# Substitutions in a nanobody against a Fic family protein

The target is a Fic family protein from Lachnospiraceae, or possibly one domain of it: MFGGGAILAFCSLPHSKAEIAEHCGYKSTKNFTKKYLRPLLDSGALNMTVPDKPNSRNQKYIAAHTK

The starting binder is a nanobody (VHH): QVQLQESGGGLVQAGGSLRLSCAASGTISSIYPMGWYRQAPGKQREWVAGIYSGGGTVYADFVKGRFTISRDNAKNTVFLQMNSLKPEDTAVYYCNRMGGYRAFKKNPWGKGTQVTVSS

Backbone model:
Amino acid sequence: MFGGGAILAFCSLPHSKAEIAEHCGYKSTKNFTKKYLRPLLDSGALNMTVPDKPNSRNQKYIAAHTK
Amino acid sequence: QVQLQESGGGLVQAGGSLRLSCAASGTISSIYPMGWYRQAPGKQREWVAGIYSGGGTVYADFVKGRFTISRDNAKNTVFLQMNSLKPEDTAVYYCNRMGGYRAFKKNPWGKGTQVTVSS
Repeated sequence: MFGGGAILAFCSLPHSKAEIAEHCGYKSTKNFTKKYLRPLLDSGALNMTVPDKPNSRNQKYIAAHTK
Repeated sequence: QVQLQESGGGLVQAGGSLRLSCAASGTISSIYPMGWYRQAPGKQREWVAGIYSGGGTVYADFVKGRFTISRDNAKNTVFLQMNSLKPEDTAVYYCNRMGGYRAFKKNPWGKGTQVTVSS
């Protein structure tokens, strides 16, 4: 169940980039962000909890409940 | 260019209520999920609540059921009903579309609305 839906379901609670990548079985967060997180962030399906500092070490990602 | 106008803030005693309003461009509010954010003096701006175009809502943990986000799509307006207010809720409150860095770069923050909760 890898993909946008799996990420959104996991992020029904706030999670870090590393936690999301680990959940999805991805070895590196670098390409993971561009390929999987950025489209969700651009659409607004996924949201940064610290909007002014995209690379904050306290950054988490949160989504509304998905099917 | 997107316009965001927050209103409804004020001074209220602890335990009180306020209802915030956000007038947003019809394009942004009809396409994107909308959120409320806040910034207390000396702190980073932080996400408070979000509402998706399908009506789903999501809240930061510190809200603990005290706030309710809603929207009126016909008027392109988003609301934040704030109940059981605490002094730590004192902040400038902002609305914007939800998303990441590129979303906020293209959609500048409004001036916000001040909420002050006295003890």

Residues are numbered sequentially along each chain, not by an antibody scheme. In the starting complex, the nanobody's framework residues Tyr37, Gln44, Arg45, Trp47 and Trp109 meet a target strand and loop spanning Asn47 to Lys53. CDR2 rests on target Ile62 and Ala64, while CDR3 reaches the helix bearing target Leu41 and Asp42. All structures and effects here come from computational prediction, not measurement.

Each mutant is built on, and compared with, the best design so far, called the baseline.

## Mutant 1: F104G

Problem: Binder Phe104, in CDR3, lies against target Pro51. What happens when glycine replaces it?

Solution: The mutant is predicted to bind far more tightly and becomes the baseline. Gly104 has no lasting contact with the target. Binder Tyr101 gains a contact with target Met48, and binder Arg102 loses its salt bridge to target Asp42. Glycine may let CDR3 settle differently, but the contacts alone do not explain so large a gain.

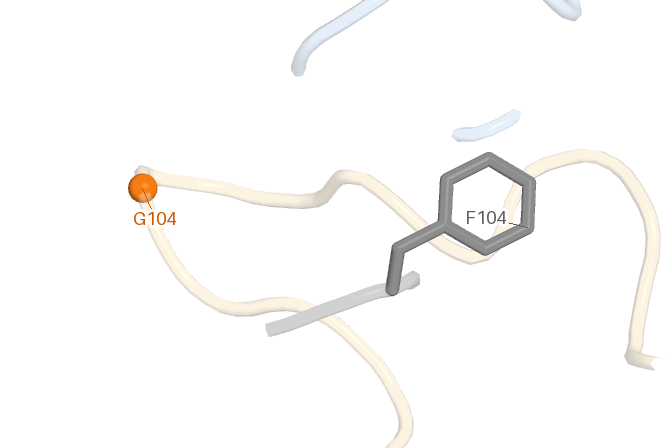
F104G, with the old binder laid onto the new pose, the old side chain in gray and the new residue in orange; target residues, blue in close-ups, are too distant to appear. Only one of the repeated predictions is pictured each time, with dashes for its possible hydrogen bonds; only those that persist from model to model count as bonds in the text.

## Mutant 2: Y52F

Problem: In CDR2, binder Tyr52 hydrogen-bonds to the backbone of target Ala63 and rests against Ala64, His65 and Thr66. How does phenylalanine, the same ring without the hydroxyl, compare?

Solution: It makes a far poorer predicted binder, so tyrosine stays. No reliable bound arrangement emerges. The hydroxyl's bond to the target backbone probably helps anchor CDR2.

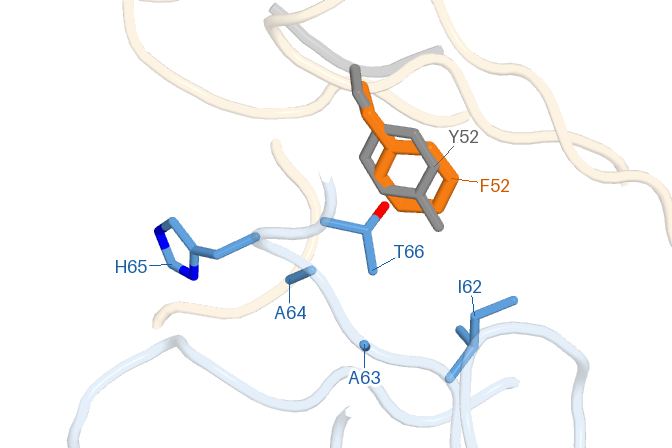
Y52F beside target Ile62 through Thr66.

## Mutant 3: Y52R and K106L

Problem: Binder Tyr52, bonded to the target's Ala63 backbone, becomes arginine. Binder Lys106 in CDR3, which grazes target Asp52, becomes leucine. What is the combined effect?

Solution: The pair is expected to enhance affinity, and both substitutions are carried forward. Arg52 keeps tyrosine's contacts and adds a hydrogen bond to the backbone of target Ser12. Leu106 makes no stable contact, while binder Met98 now meets target Ala64. Arginine's long reach and multiple donors plausibly bridge two target segments, although this mutant cannot separate the two substitutions.

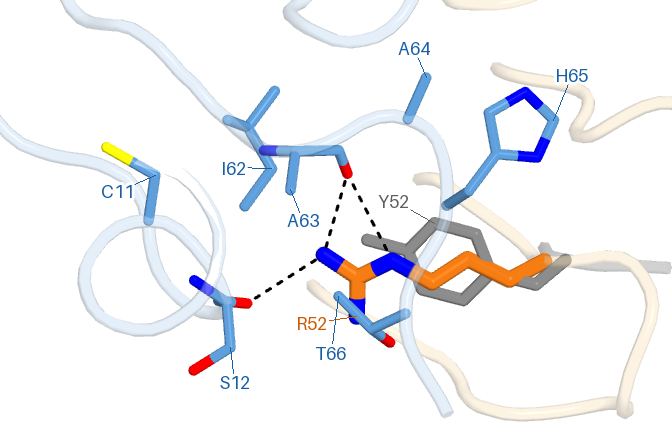
Y52R with target Cys11, Ser12 and Ile62 through Thr66.

## Mutant 4: G99P

Problem: The backbone of binder Gly99, in CDR3, hydrogen-bonds to target Asn47. What does proline do here?

Solution: The predicted effect is strongly negative, and the baseline stands. Pro99 touches target Gly44, and the bond to Asn47 is gone. Proline lacks an amide hydrogen and restricts backbone shape, either of which could explain the loss.

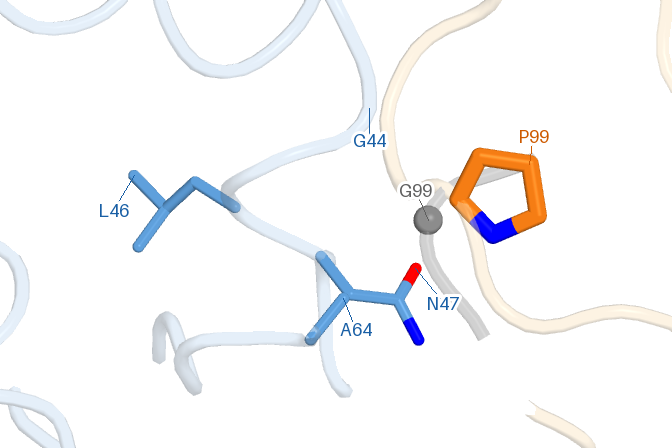
G99P among target Gly44, Leu46, Asn47 and Ala64.

## Mutant 5: P33N and S53Q

Problem: Binder Pro33 in CDR1 sits against target Ala64 and His65, and binder Ser53 in CDR2 just brushes that histidine. How do asparagine and glutamine fare in their respective places?

Solution: Predicted binding is about the same, and neither is kept. Asn33 retains only the Ala64 contact, Gln53 has no steady partner, and binder Arg52 loses its contact with target His65. Contact with this histidine thus seems dispensable.

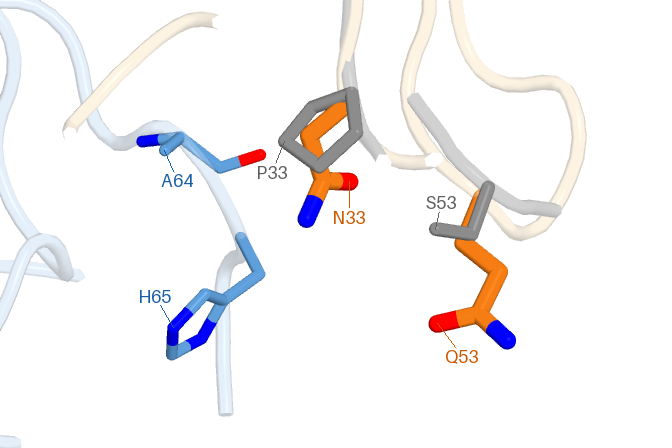
P33N and S53Q near target Ala64 and His65.

## Mutant 6: G56N

Problem: Binder Gly56, in CDR2, has no consistent contact with the target. What follows from placing asparagine there?

Solution: This mutant is predicted to bind better and becomes the baseline. Asn56 lies against target Thr66, and binder Arg52 now also presses on target Ser12. A small polar side chain probably suits the threonine and extends the interface.

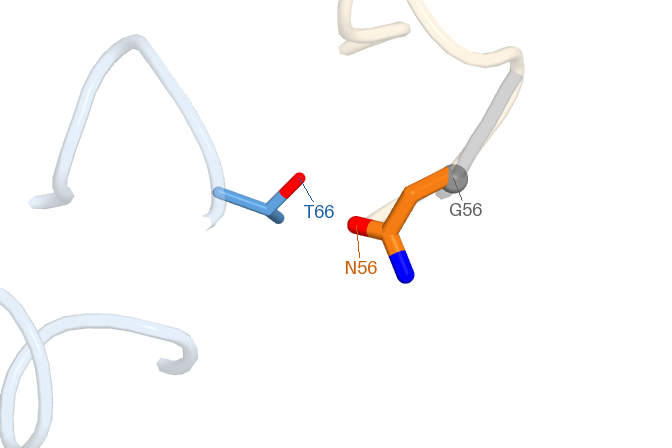
G56N next to target Thr66.

## Mutant 7: I31S

Problem: Binder Ile31, in CDR1, has no steady partner on the target. What is the effect of a smaller, polar serine?

Solution: Expected affinity is essentially unchanged, and Ile31 remains. Serine makes no lasting contact either, suggesting that this position lies outside the interface.

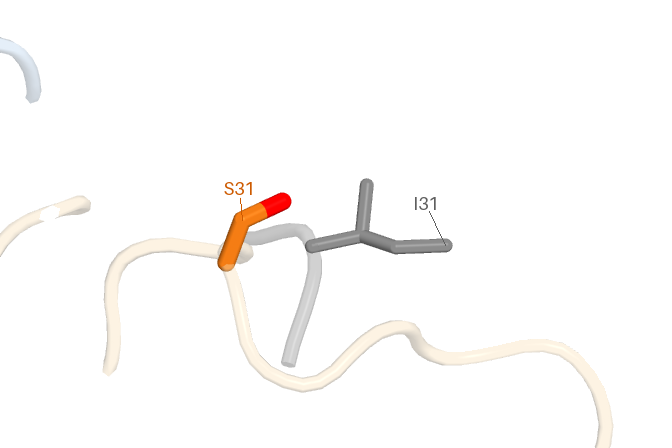
I31S, with no target residue near enough to be drawn.

## Mutant 8: G104Y

Problem: Binder Gly104 now lightly touches target Asp42. What happens when an aromatic ring returns as tyrosine?

Solution: The mutant is predicted to bind about as well as the baseline, which keeps glycine. Tyr104 meets target Pro51, as phenylalanine did, and hydrogen-bonds to target Asn47. That bond may offset a cost of fitting the ring. Bulk alone therefore seems not to explain the earlier gain from removing phenylalanine.

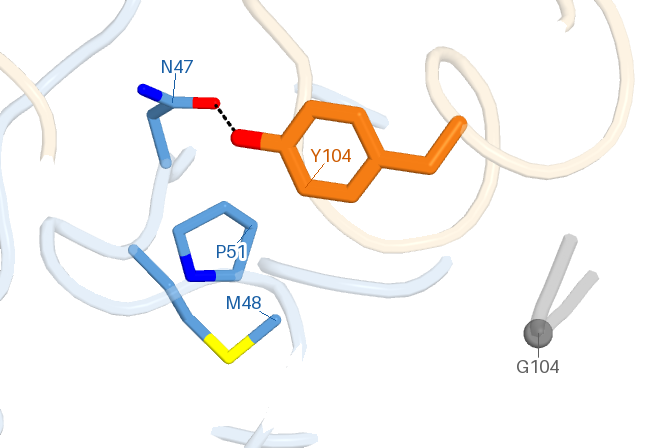
G104Y with target Asn47, Met48 and Pro51, the old binder laid onto the new pose.

## Mutant 9: P33L

Problem: Binder Pro33 contacts target Ala64 and His65. How does the larger, hydrophobic leucine perform?

Solution: The mutant is predicted to bind much more weakly and is set aside. Leu33 touches target Ile62 and Ala64, but the framework suffers. Hydrogen bonds from binder Tyr37 to target Asn47 and between the backbones of binder Trp47 and target Thr49 disappear, and binder Gln44 leaves target Val50. Leucine may wedge the two surfaces apart.

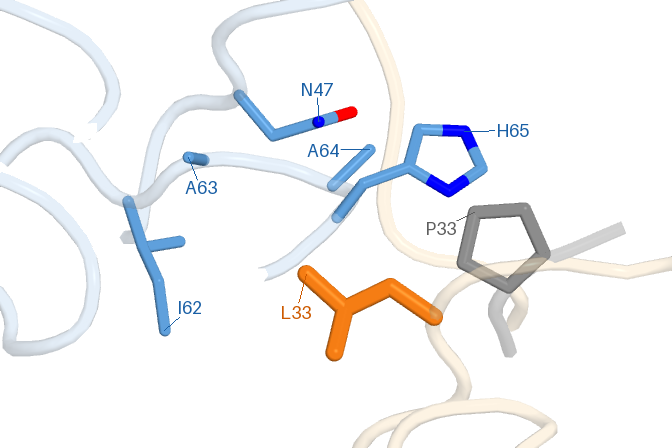
P33L with target Asn47 and Ile62 through His65.

## Mutant 10: V58Q

Problem: Binder Val58, in CDR2, nestles against target Leu13 and Ile62. What does glutamine change?

Solution: It is expected to reduce affinity sharply, so valine stays. Gln58 keeps the Ile62 contact and bonds to the backbone of target Ala63, but loses Leu13. Binder Arg52 loses both its bond and its packing with target Ser12, while binder Gly100 gains a backbone bond to target Leu41. The new bonds apparently cannot make up for disturbing a hydrophobic patch and the nearby arginine.

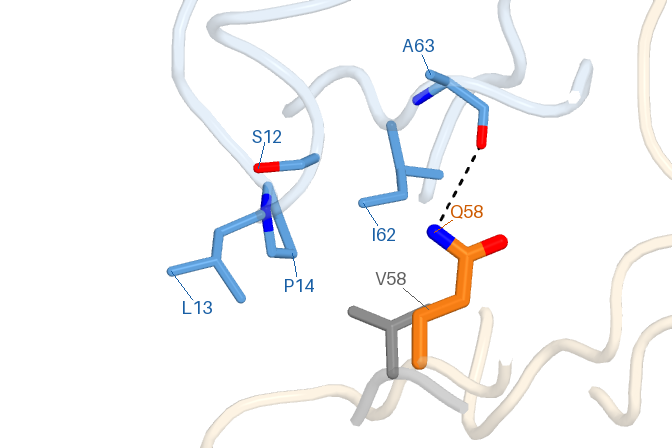
V58Q facing target Ser12, Leu13, Pro14, Ile62 and Ala63.

## Mutant 11: R52F

Problem: Binder Arg52 bonds to the backbones of target Ser12 and Ala63 and lies along Ala64 to Thr66. What results from phenylalanine in this setting?

Solution: The result is a much poorer predicted binder, and arginine is retained. As with Y52F, the complex cannot be modelled with confidence. The likely cause is a side chain unable to donate hydrogen bonds.

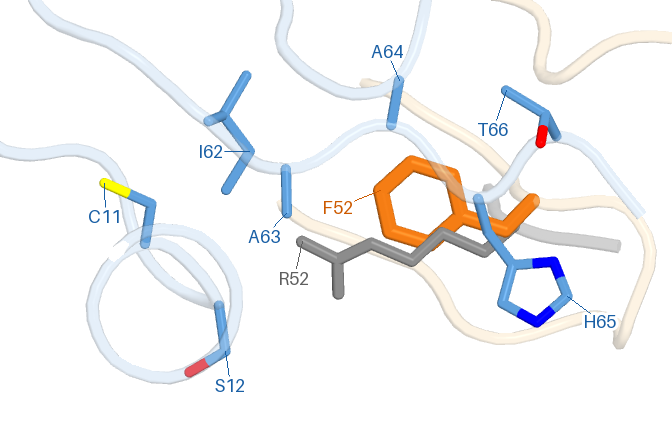
R52F beside target Cys11, Ser12 and Ile62 through Thr66.

## Mutant 12: R102Y

Problem: Binder Arg102, in CDR3, only skims target Leu41, Asp42 and Ser43. How does an uncharged tyrosine compare?

Solution: The predicted effect is neutral, and the baseline is unchanged. Tyr102 rests on target Asp42. Arginine's salt bridge there had already gone with F104G, so its charge probably contributes little.

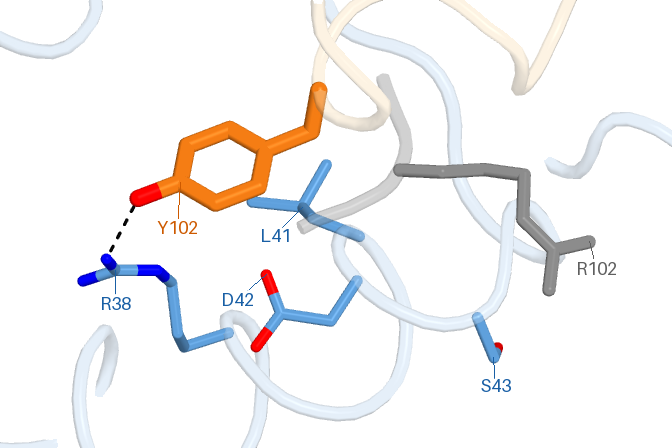
R102Y near target Arg38, Leu41, Asp42 and Ser43.

## Mutant 13: R52N and G104K

Problem: Binder Arg52, which links target Ser12 and Ala63, becomes asparagine. Binder Gly104, at the edge of target Asp42, becomes lysine. How does the pair fare?

Solution: The mutant is predicted to bind far worse, and neither substitution is kept. Asn52 only grazes target Ala64 and His65, Lys104 meets target Pro51, and the nanobody shifts. It gains contacts with target Leu41, Asp42 and Gly44 but loses others with Leu13, Pro14 and His65. Asparagine is probably too short to bridge the two backbones, though lysine may share the blame.

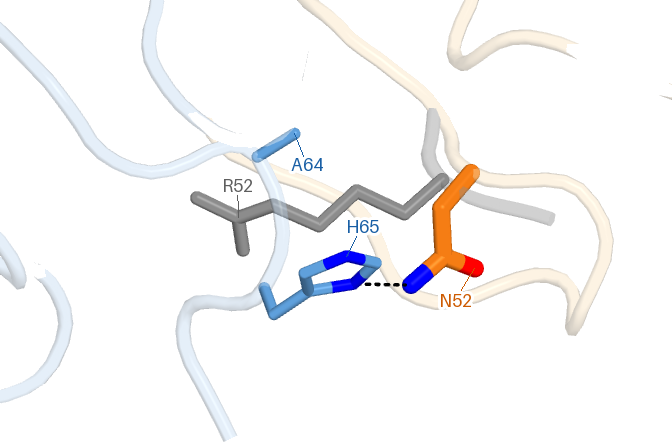
R52N near target Ala64 and His65, the old binder laid onto the new pose.

## Mutant 14: R52Y

Problem: Binder Arg52, bonded to target Ser12 and Ala63, reverts to tyrosine while Leu106 and Asn56 remain in the binder. What is the outcome?

Solution: The reversion is predicted to bind more weakly, so arginine stays. Tyr52 holds target Ala63 through Thr66 but misses Ser12. Binder Val58 also loses target Leu13, although binder Gln44 gains a hydrogen bond to target Ser56. This single change supports a role for arginine in the gain of mutant 3. Keeping one backbone bond may be why tyrosine costs less than phenylalanine.

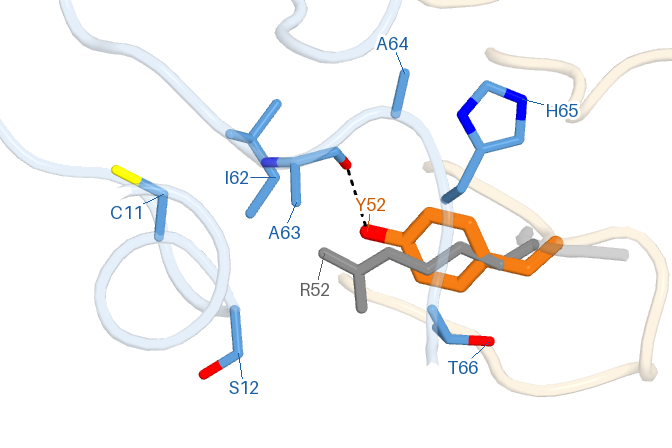
R52Y with target Cys11, Ser12 and Ile62 through Thr66.

## Mutant 15: P33V and R52L

Problem: Binder Pro33 and Arg52 both touch target Ala64 and His65, and the arginine also makes its two backbone bonds. What happens with valine at 33 and leucine at 52?

Solution: Together they are expected to reduce affinity greatly, and both are dropped. No dependable pose is found. Leucine's side chain cannot replace the hydrogen bonds, and branched valine may fit poorly, but their effects cannot be separated.

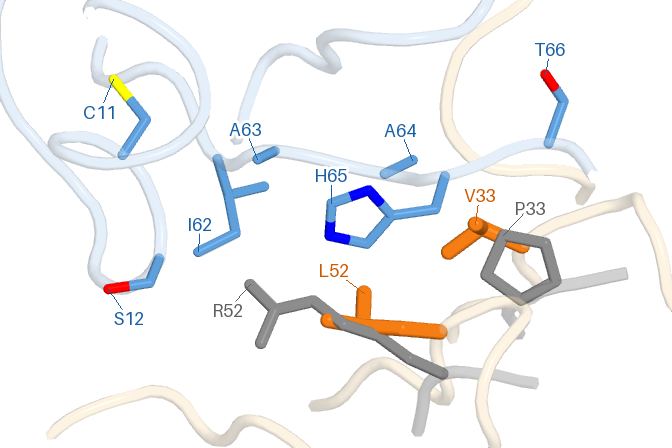
R52L and P33V with target Cys11, Ser12 and Ile62 through Thr66.

## Mutant 16: P33I

Problem: Binder Pro33, against target Ala64 and His65, changes alone to isoleucine. Which way does the prediction go?

Solution: The predicted effect is strongly negative, and proline remains. Ile33 touches only target Ala64. The framework bonds to target Asn47 and Thr49 vanish, as with P33L, and binder Val58 leaves target Leu13. Since asparagine was tolerated alongside S53Q, the trouble is probably bulky aliphatic side chains rather than the loss of proline itself.

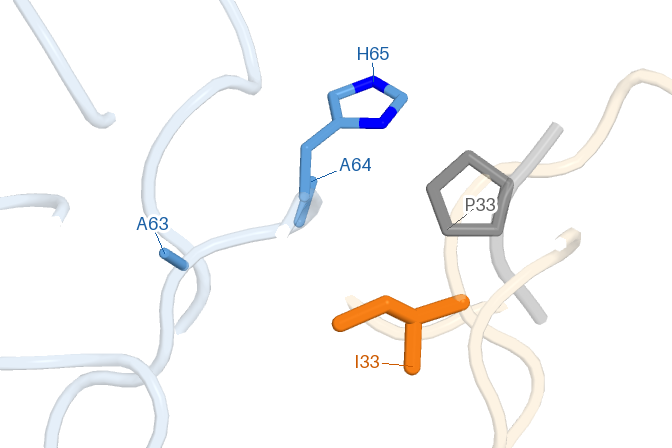
P33I beside target Ala63, Ala64 and His65.

## The design with Y52R, G56N, F104G and K106L

The best design is mutant 6, a far better predicted binder than the starting nanobody, with a confidently modelled interface: QVQLQESGGGLVQAGGSLRLSCAASGTISSIYPMGWYRQAPGKQREWVAGIRSGGNTVYADFVKGRFTISRDNAKNTVFLQMNSLKPEDTAVYYCNRMGGYRAGKLNPWGKGTQVTVSS

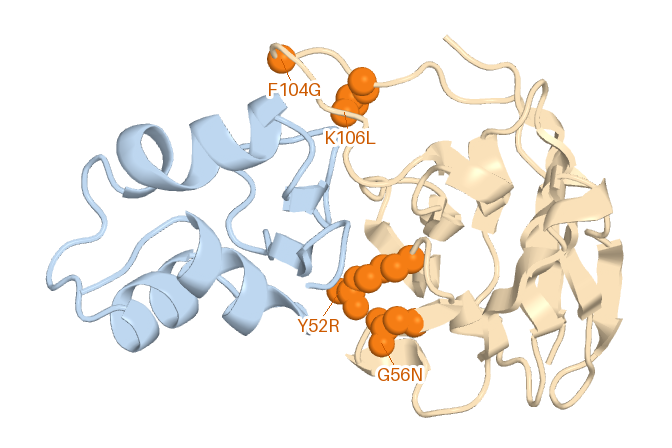
The whole final complex, with the target in pale blue, the binder in pale orange and side chains that differ from the start as orange spheres.

## What this target wants from a binder

The predictions favor a long hydrogen-bond donor at binder position 52. Arginine, which reaches the backbones of both target Ser12 and Ala63, does best, followed by tyrosine. Around it, they favor hydrophobic Val58 against target Leu13 and Ile62, small polar Asn56 against target Thr66, and compact Pro33 against target Ala64.

The framework carries much of the remaining modelled interface. Binder Tyr37 bonds to target Asn47, binder Trp47 pairs backbones with target Thr49, and binder Arg45 forms a salt bridge with target Asp52. Binder Tyr37, Leu106 and Trp109 gather around target Pro51. In CDR3, the predictions favor glycine at 99 and glycine or tyrosine at 104. Binder positions 31 and 102 tolerate the changes tried.

The predictions argue against phenylalanine at binder positions 52 and 104, leucine or isoleucine at 33, glutamine at 58 and proline at 99. Asparagine and leucine at 52 also look unfavorable, though each appears only with a second substitution.